Mutating a minibinder against a Flavobacteriaceae lipocalin-like protein

The target was a lipocalin-like domain-containing protein from Flavobacteriaceae.

Target sequence: MKSIKLIIFVAFTSLLWNCSDDETPQQNAANCSTECSYTLASGENAGTVPSSLDGTYELTYHSAQNGSPFSNGTKATFTISNNVLTVKVEGKDCITLKNPVLLGTNNFKFKDNCRDNIGYNVSPNNNGTFNEINIEPLGQGWHGQFSK

Starting minibinder: MIKVKAPLKDLKSLKFEPIDQYNFEVDAKVKAKIEDGEIEVEIELPEPLEDAEVEVEYNYNEEKKILTVFVELFEGGREIQLSRIYFKAK

The predicted pose of the binder on its target:
């Protein structure tokens, strides 16, 4: 009977640890209920962001052009995970963008055609690191950059 | 060979030197320079494209003195980013 009680205690403890440890991720992205699932246009190629770019990035906005949607110095948090981009610009509600477009070999453009009409370009630099998101309208006009 | 010019407008009085370039298409050769307040871009493709359109856009970070130049190709309505080119202002 002692071995039966020990087996039950170990199994119960393992279940508790699984429930607790799996529910506390280190870099939990903010829950964002607003979603934009972009529908690819004819001739567009679906992108898959390399998991090596996954992470949370705190970046600052800069633009040299009139009509840009943010003031220079505006901060934003970007979370890349599982081929999804979550955008939280200070002073605005977050939005989660799905179905990026592959532009060339290694540029992944997330198109927010639901709320802001902004394209967010996710791409590594030459040394494979990631430190900027270049943005543009889904039409013509301004250009801007979130960077460190 | 495709050649495109884009004016720098309010930035035309600045002098720039190239500092880095990222190419998204391995078989496309993109060169850029800045002269007389204009961005001059030359593009060599592996095969000529009769209906290709090229767009050159830029963004300037005044704090870092970095100009980022974006070179895009549109082929039959399909957007292809060719290069991202970085210049430093003097």
């Amino acid at each position: 009977m002692k071995s039966i009680k020990l087996i039950i205690f170990v199994a119960f403890t393992s279940l508790l640890w699984n429930c607790s440890d799996d529910e506390t991720p280190q870099q939990n992205a903010a829950n964002c209920s607003t979603e934009c699932s972009y529908t690819l246009a004819s001739g567009e190629n679906a992108g898959t962001v390399p998991s090596s770019l996954d992470g949370t990035y705190e970046l600052t906005y800069h633009s040299a052009q009139n009509g840009s949607p943010f003031s220079n110095g505006t901060k934003a948090t970007f979370t890349i995970s599982n081929n999804v981009l979550t955008v939280k610009v200070e002073g605005k509600d977050c939005i989660t963008l799905k179905n990026p477009v592959l532009l060339g070999t290694n540029n992944f453009k997330f198109k927010d055609n639901c709320r802001d009409n902004i394209g967010y370009n996710v791409s590594p630099n030459n040394n494979g690191t990631f430190n900027e998101i270049n943005i543009e309208p889904l039409g013509q006009g301004w250009h801007g950059q979130f960077s460190k | 060979m495709i050649k495109v010019k884009a004016p720098l407008k309010d930035l035309k009085s600045l002098k720039f030197e190239p500092i880095d370039q990222y190419n998204f298409e391995v078989d496309a050769k993109v060169k850029a320079k800045i002269e007389d307040g204009e961005i001059e871009v030359e593009i060599e493709l592996p095969e000529p494209l009769e209906d290709a359109e090229v767009e050159v856009e830029y963004n300037y970070n005044e704090e870092k003195k970095i100009l980022t130049v974006f070179v895009e190709l549109f082929e039959g309505g399909r957007e292809i980013q060719l290069s991202r080119i970085y210049f430093k202002a003097k």

All structures and binding outcomes here were computed, not measured.

1. The Phe24Gln mutant was predicted to bind worse than the starting design. Phe24, in a binder loop, had rested against target Asn106, Asn107 and Ser123 while its backbone made two hydrogen bonds to Thr105. Glutamine kept only the Asn106 contact and one of those bonds. The binder also shifted, and its Glu55 lost a hydrogen bond to target Gln140. A flexible amide probably seated the loop less well than a flat ring. The starting design remained the running best.

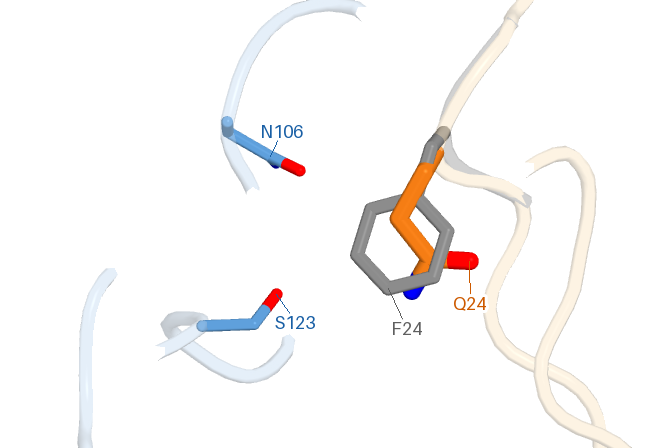
Phe24Gln near target Asn106 and Ser123, with the old binder laid onto the new pose, the old side chain gray, the new one orange and target residues blue. Throughout, dashed lines are the polar contacts of just the one model drawn; the discussion ignores those that don't recur across predictions.

2. Together, Asp20Ser and Phe70Thr made predicted binding far worse. Asp20, on binder strand 2, had hydrogen-bonded to target Asn126, and Phe70, on strand 6, had lain against target Asn134 and His143. The mutant could not be placed reliably on the target. The smaller side chains may have fallen short of these partners, but neither mutation could be blamed individually.

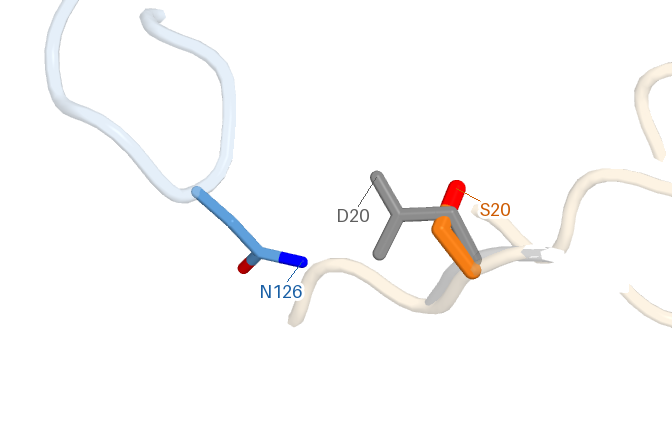
Asp20Ser beside target Asn126, with the mutant laid onto the earlier pose.

3. A mutant combining Phe24Met and Gln81Met was predicted to bind far worse. Both original residues had met target Asn107, the loop's Phe24 by packing and Gln81, on strand 7, by a hydrogen bond. No dependable arrangement of the new complex emerged. Methionine offers neither a ring nor an amide, so the pair may have removed support from Asn107 twice over.

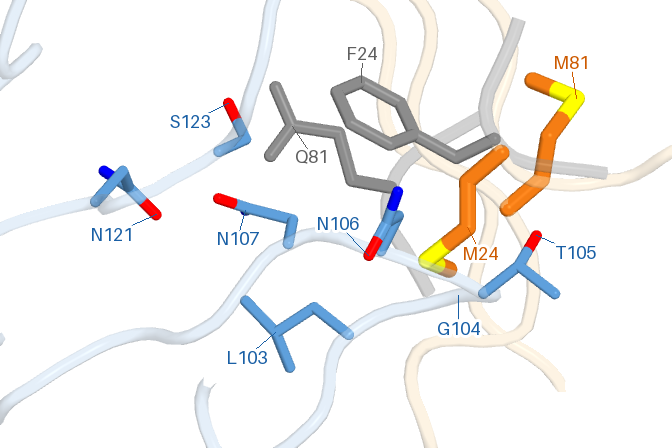
Phe24Met and Gln81Met superimposed on the earlier pose, with target Leu103 through Asn107, Asn121 and Ser123.

4. With Glu55Arg and Arg84Ala, binding was computed to be far worse. Glu55, on binder strand 5, had hydrogen-bonded to target Gln140. Arg84, on strand 7, had made a hydrogen bond to target Ser123 and a salt bridge to Glu132. One mutation reversed a charge and the other cut a long polar side chain back to a methyl group. Either could have done the damage, and the mutant's position on the target was uncertain.

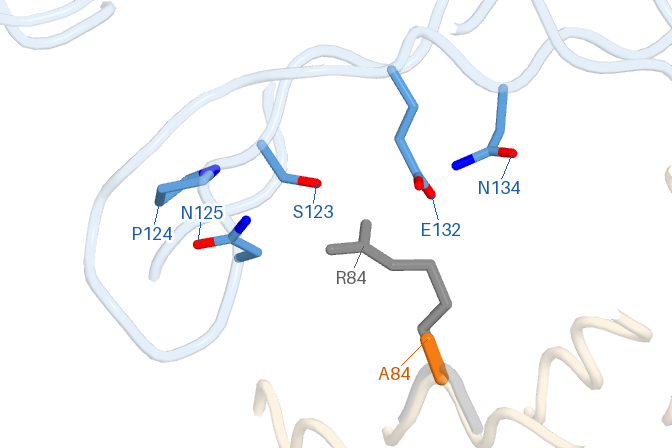
Arg84Ala overlaid on the earlier pose, near target Ser123, Pro124, Asn125, Glu132 and Asn134.

5. The single mutation Tyr86Asn gave a design predicted to bind far worse. Tyr86, on binder strand 7, had both leaned on target Glu132 and hydrogen-bonded to it. Asparagine can also donate a hydrogen bond, but has much less reach and surface. That may explain the loss, although the new complex was too uncertain to show it.

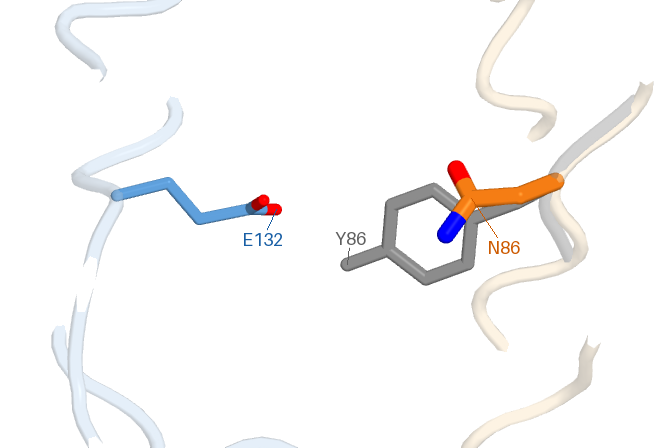
Tyr86Asn and target Glu132, with the mutant set onto the earlier pose.

6. Phe24Tyr made the modelled binding far worse. The mutation added only a hydroxyl to the loop ring that had lain against target Asn106, Asn107 and Ser123, yet no trustworthy binding mode was found. The site may have lacked room or a hydrogen-bond partner at the ring's tip. Being aromatic was evidently not enough at this position.

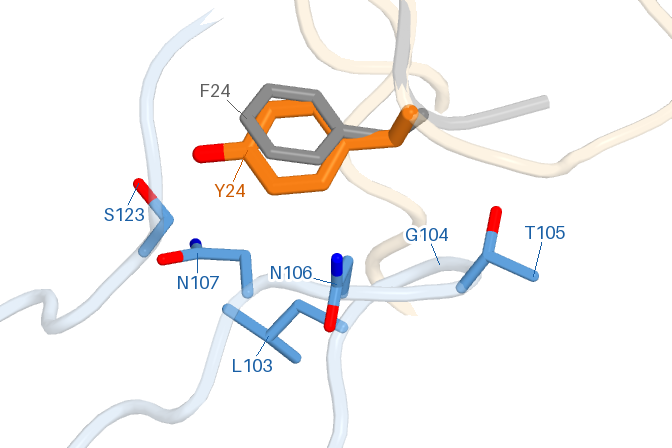
Phe24Tyr laid onto the earlier pose, with target Leu103 through Asn107 and Ser123.

7. The mutant carrying Glu57Arg and Asn59Gln, both on binder strand 5, was predicted to bind far worse. Glu57 had rested on target His143, while Asn59 had touched Gly144 and hydrogen-bonded to the target backbone at His62 and Ala64. The new contacts could not be assigned with confidence. Glutamine's extra methylene may have misplaced the amide, or arginine may have been too bulky beside His143.

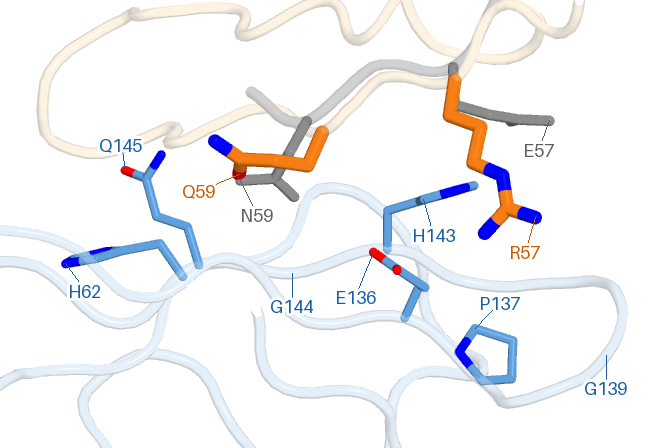
Asn59Gln and Glu57Arg among target residues including His62, Glu136, His143, Gly144 and Gln145.

8. Pro18Lys and Gln21Glu, on binder strand 2, led to worse predicted binding. Position 18 had no consistent target contact before or after, and position 21 kept its backbone hydrogen bond to target Asn126. Elsewhere, binder Val26 gained contact with target Thr105, and binder Ile80 formed a backbone bond with target Gly104. However, binder Phe24 lost its bond to the Thr105 backbone and its packing against Asn107 and Ser123, which suggested an indirect disturbance of the loop.

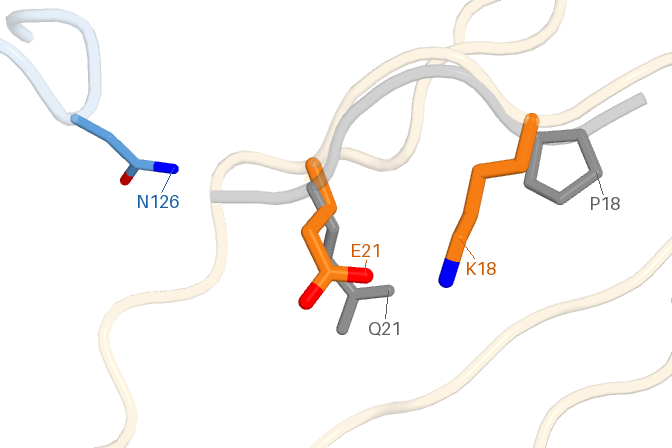
Gln21Glu and Pro18Lys, shown with target Asn126.

9. The Glu57Thr mutant was predicted to bind worse. Threonine preserved the strand 5 contact with target His143 and even added a hydrogen bond to it, but nearby binder Glu55 lost its bond to target Gln140. The new bond apparently did not repay that loss, or some other cost of the branched side chain. The starting design was still the running best.

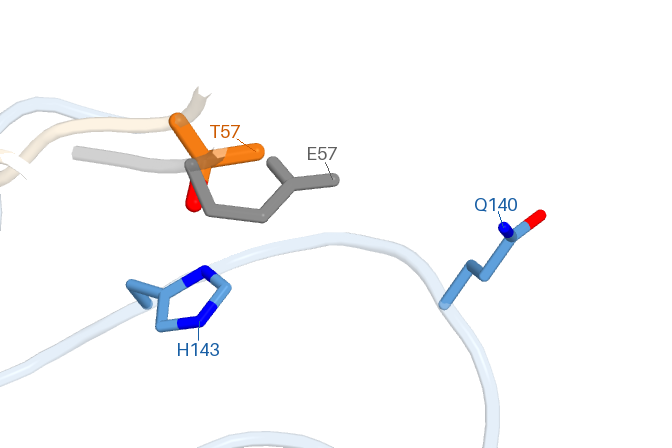
Glu57Thr with target Gln140 and His143.

10. Tyr22Gln produced a mutant predicted to bind better. On binder strand 2, tyrosine had hydrogen-bonded to target Asn106 and lain along Pro124, Asn125 and Asn126. Glutamine stayed against Asn126 and bonded instead to the backbone of Pro124. A slimmer side chain gripping the main chain may have suited this polar target loop, even though binder Phe24 lost contact with target Ser123 and binder Arg84 lost its salt bridge to Glu132. The mutation was carried forward in the new running best.

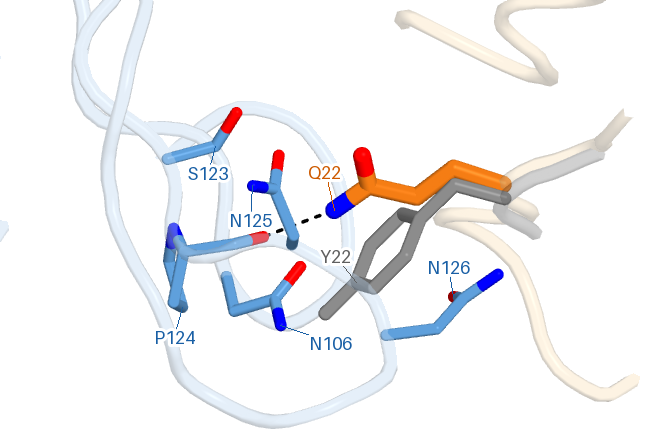
Tyr22Gln beside target Asn106 and Ser123 through Asn126.

11. Adding Asn59Val and Tyr86His left predicted binding about the same as that of the running best. Valine gave up asparagine's bonds to the target backbone but nestled against target His62, Ser63, Gly144 and Gln145. Histidine kept the hydrogen bond to target Glu132 without tyrosine's packing. Binder Phe74 also reached target Gln140, while binder Phe24 lost its bond to the Thr105 backbone. Gains and losses seemed to cancel, and neither mutation was kept.

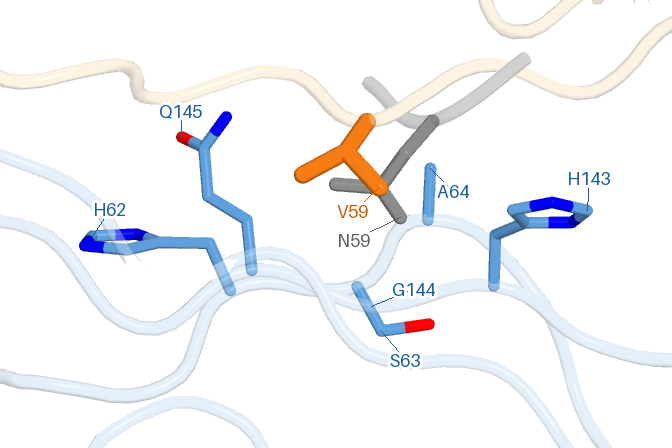
Asn59Val with target His62 through Ala64 and His143 through Gln145.

12. With Asn59Glu, the binder was predicted to bind far worse. It adopted a different pose, in which glutamate had no lasting contact with the target. Asparagine had bonded to the backbone of target His62 and Ala64, beside Gly144. A longer, charged side chain that cannot donate hydrogen bonds was probably a poor fit for a site that had accommodated both asparagine and valine.

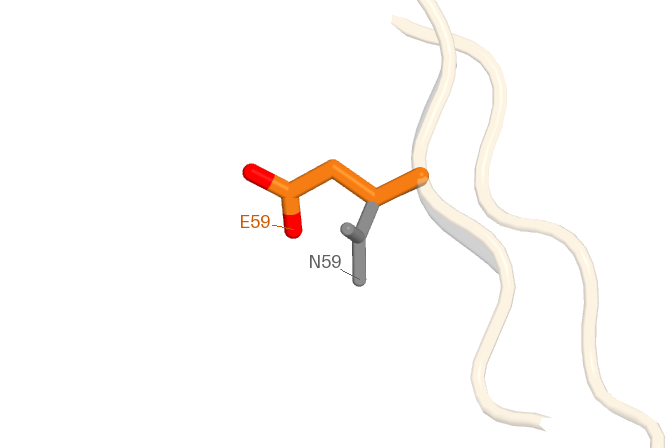
Asn59Glu, with the old binder laid onto the new pose and no target residue near enough to draw.

13. The mutant with Glu57Ala and Glu72Phe was predicted to bind far better. Alanine kept the strand 5 contact with target His143. On strand 6, Glu72 had held its negative charge close to target Glu136, whereas phenylalanine only grazed Glu136 and His143. Binder Gln22 and Phe24 gained contacts with target Asn125 and Gly104 respectively, and binder Glu63 hydrogen-bonded to target His62, although binder Phe70 parted from His143. Relief of charge repulsion was a plausible cause, but neither mutation was tested alone. Both joined Tyr22Gln in the running best.

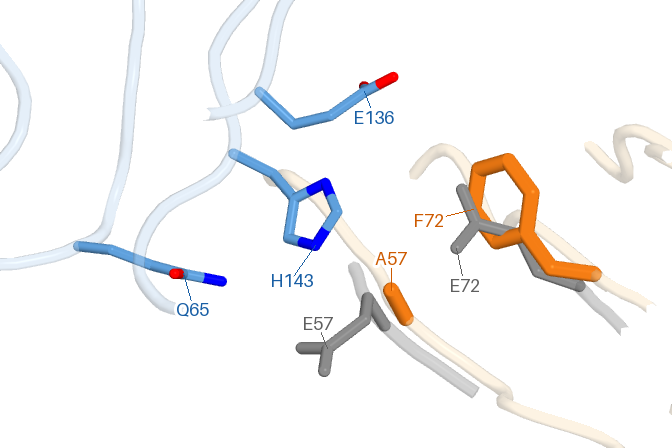
Glu57Ala and Glu72Phe near target Gln65, Glu136 and His143.

14. Arg78Phe made predicted binding far worse. Both side chains, on binder strand 7, lay against target Gly43. Further away, binder Glu63 lost its hydrogen bond to target His62, and binder Gln81 lost contact with target Leu103. These small changes did not readily explain so large a fall. Arginine's charge or flexibility may have mattered.

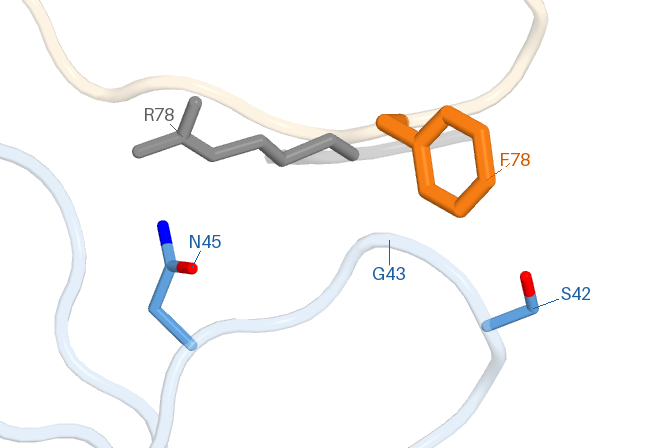
Arg78Phe beside target Ser42, Gly43 and Asn45.

15. The Tyr86Phe mutant was expected to bind worse than the running best. Without its hydroxyl, the ring lost the hydrogen bond to target Glu132 and scarcely met that residue. Binder Gln22 also lost its packing against target Asn125 and Asn126, and binder Glu63 its bond to target His62. Taken with the asparagine and histidine mutants, this suggested that position 86 needed a donor long enough to reach Glu132.

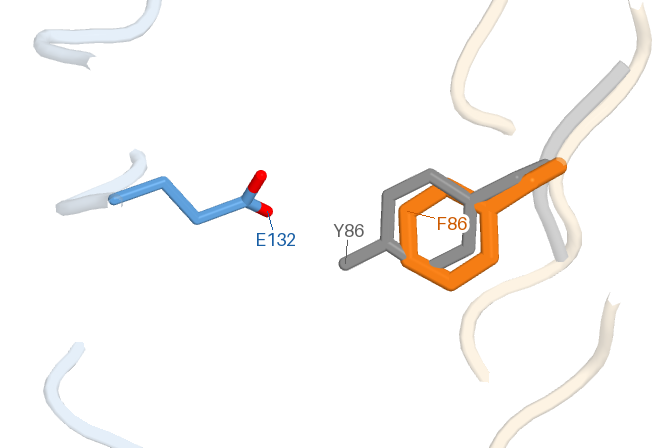
Tyr86Phe next to target Glu132.

16. Asn59Val and Glu62Pro together made little difference to predicted binding. Valine again traded hydrogen bonds for packing, keeping target His143 and Gly144 and adding Gln145. Binder position 62, in a loop, made no consistent target contact as either residue, but its neighbours Glu63 and Lys64 lost hydrogen bonds to target His62 and Ser147 respectively. The pair was not carried forward.

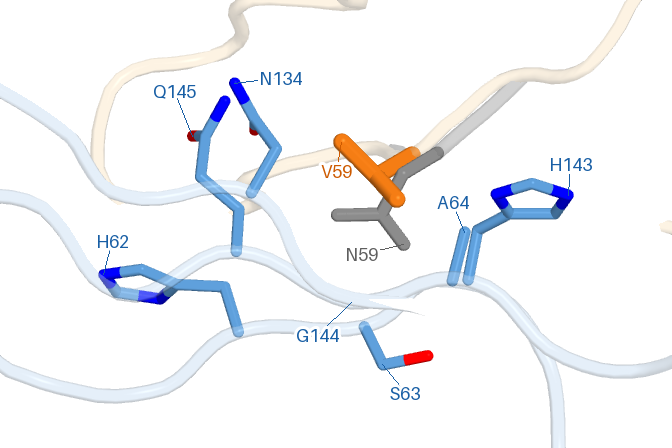
Asn59Val among target His62 through Ala64, Asn134 and His143 through Gln145.

17. A mutant with Glu62Pro alone was predicted to bind about as well as the running best, which stayed unchanged. Proline merely brushed target His62, where glutamate had had no steady partner. This loop side chain seemed to contribute little, which implied that Asn59Val had also been roughly neutral in the preceding mutant.

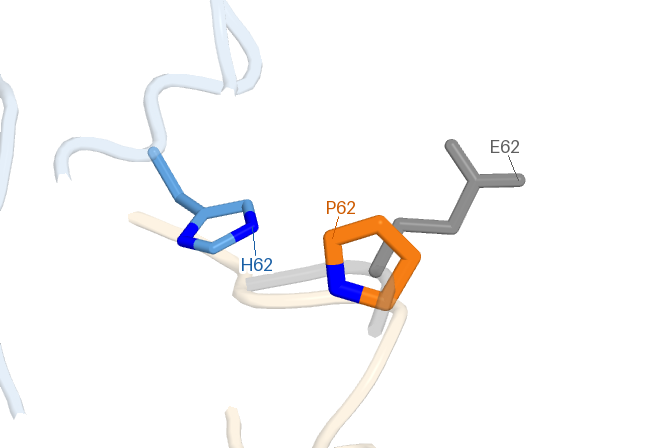
Binder mutation Glu62Pro beside target His62.

The best design overall was mutant 13, which carried Tyr22Gln, Glu57Ala and Glu72Phe. Its interface was modelled with confidence, and it was predicted to bind far better than the starting design.

Final sequence: MIKVKAPLKDLKSLKFEPIDQQNFEVDAKVKAKIEDGEIEVEIELPEPLEDAEVEVAYNYNEEKKILTVFVFLFEGGREIQLSRIYFKAK

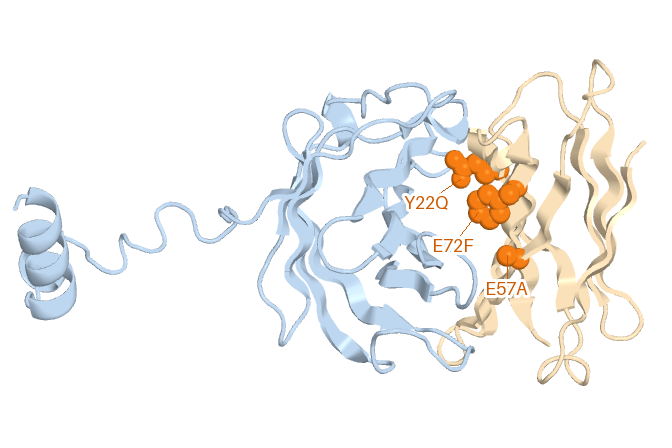
The final complex, with the target pale blue, the binder pale orange and the side chains from Tyr22Gln, Glu57Ala and Glu72Phe as orange spheres.

Against this largely polar target surface, the predictions favored well-placed hydrogen bonds and closely fitted side chains. Binder position 24 did best as phenylalanine, lying against target Gly104 and Asn107 with its backbone bonded to Thr105. Position 22 preferred glutamine, reaching the backbone of target Pro124, to tyrosine. Position 59 suited a compact, uncharged residue, either asparagine or valine, near target Gly144. Position 86 favored a ring able to donate a hydrogen bond to target Glu132, with tyrosine retained and histidine tolerated in a double mutant. Near target His143 and Glu136, alanine at 57 and phenylalanine at 72 were jointly preferred to two glutamates, and position 78 favored arginine over phenylalanine.

The final model also held hydrogen bonds from binder Asp20, Thr68, Gln81 and Arg84 to target Asn126, Gln145, Asn107 and Ser123 respectively. Binder Phe70 lay against target Asn134, and binder Glu79 formed a salt bridge with target Lys109. None of these binder residues was mutated alone, so their individual worth remained unknown.

The predictions argued against glutamine or tyrosine at binder position 24, threonine at 57, glutamate at 59, and a short or nonpolar side chain at 86. They also suggested avoiding the original pair of acids at 57 and 72, one of which sat close to the target's own negative charge at Glu136.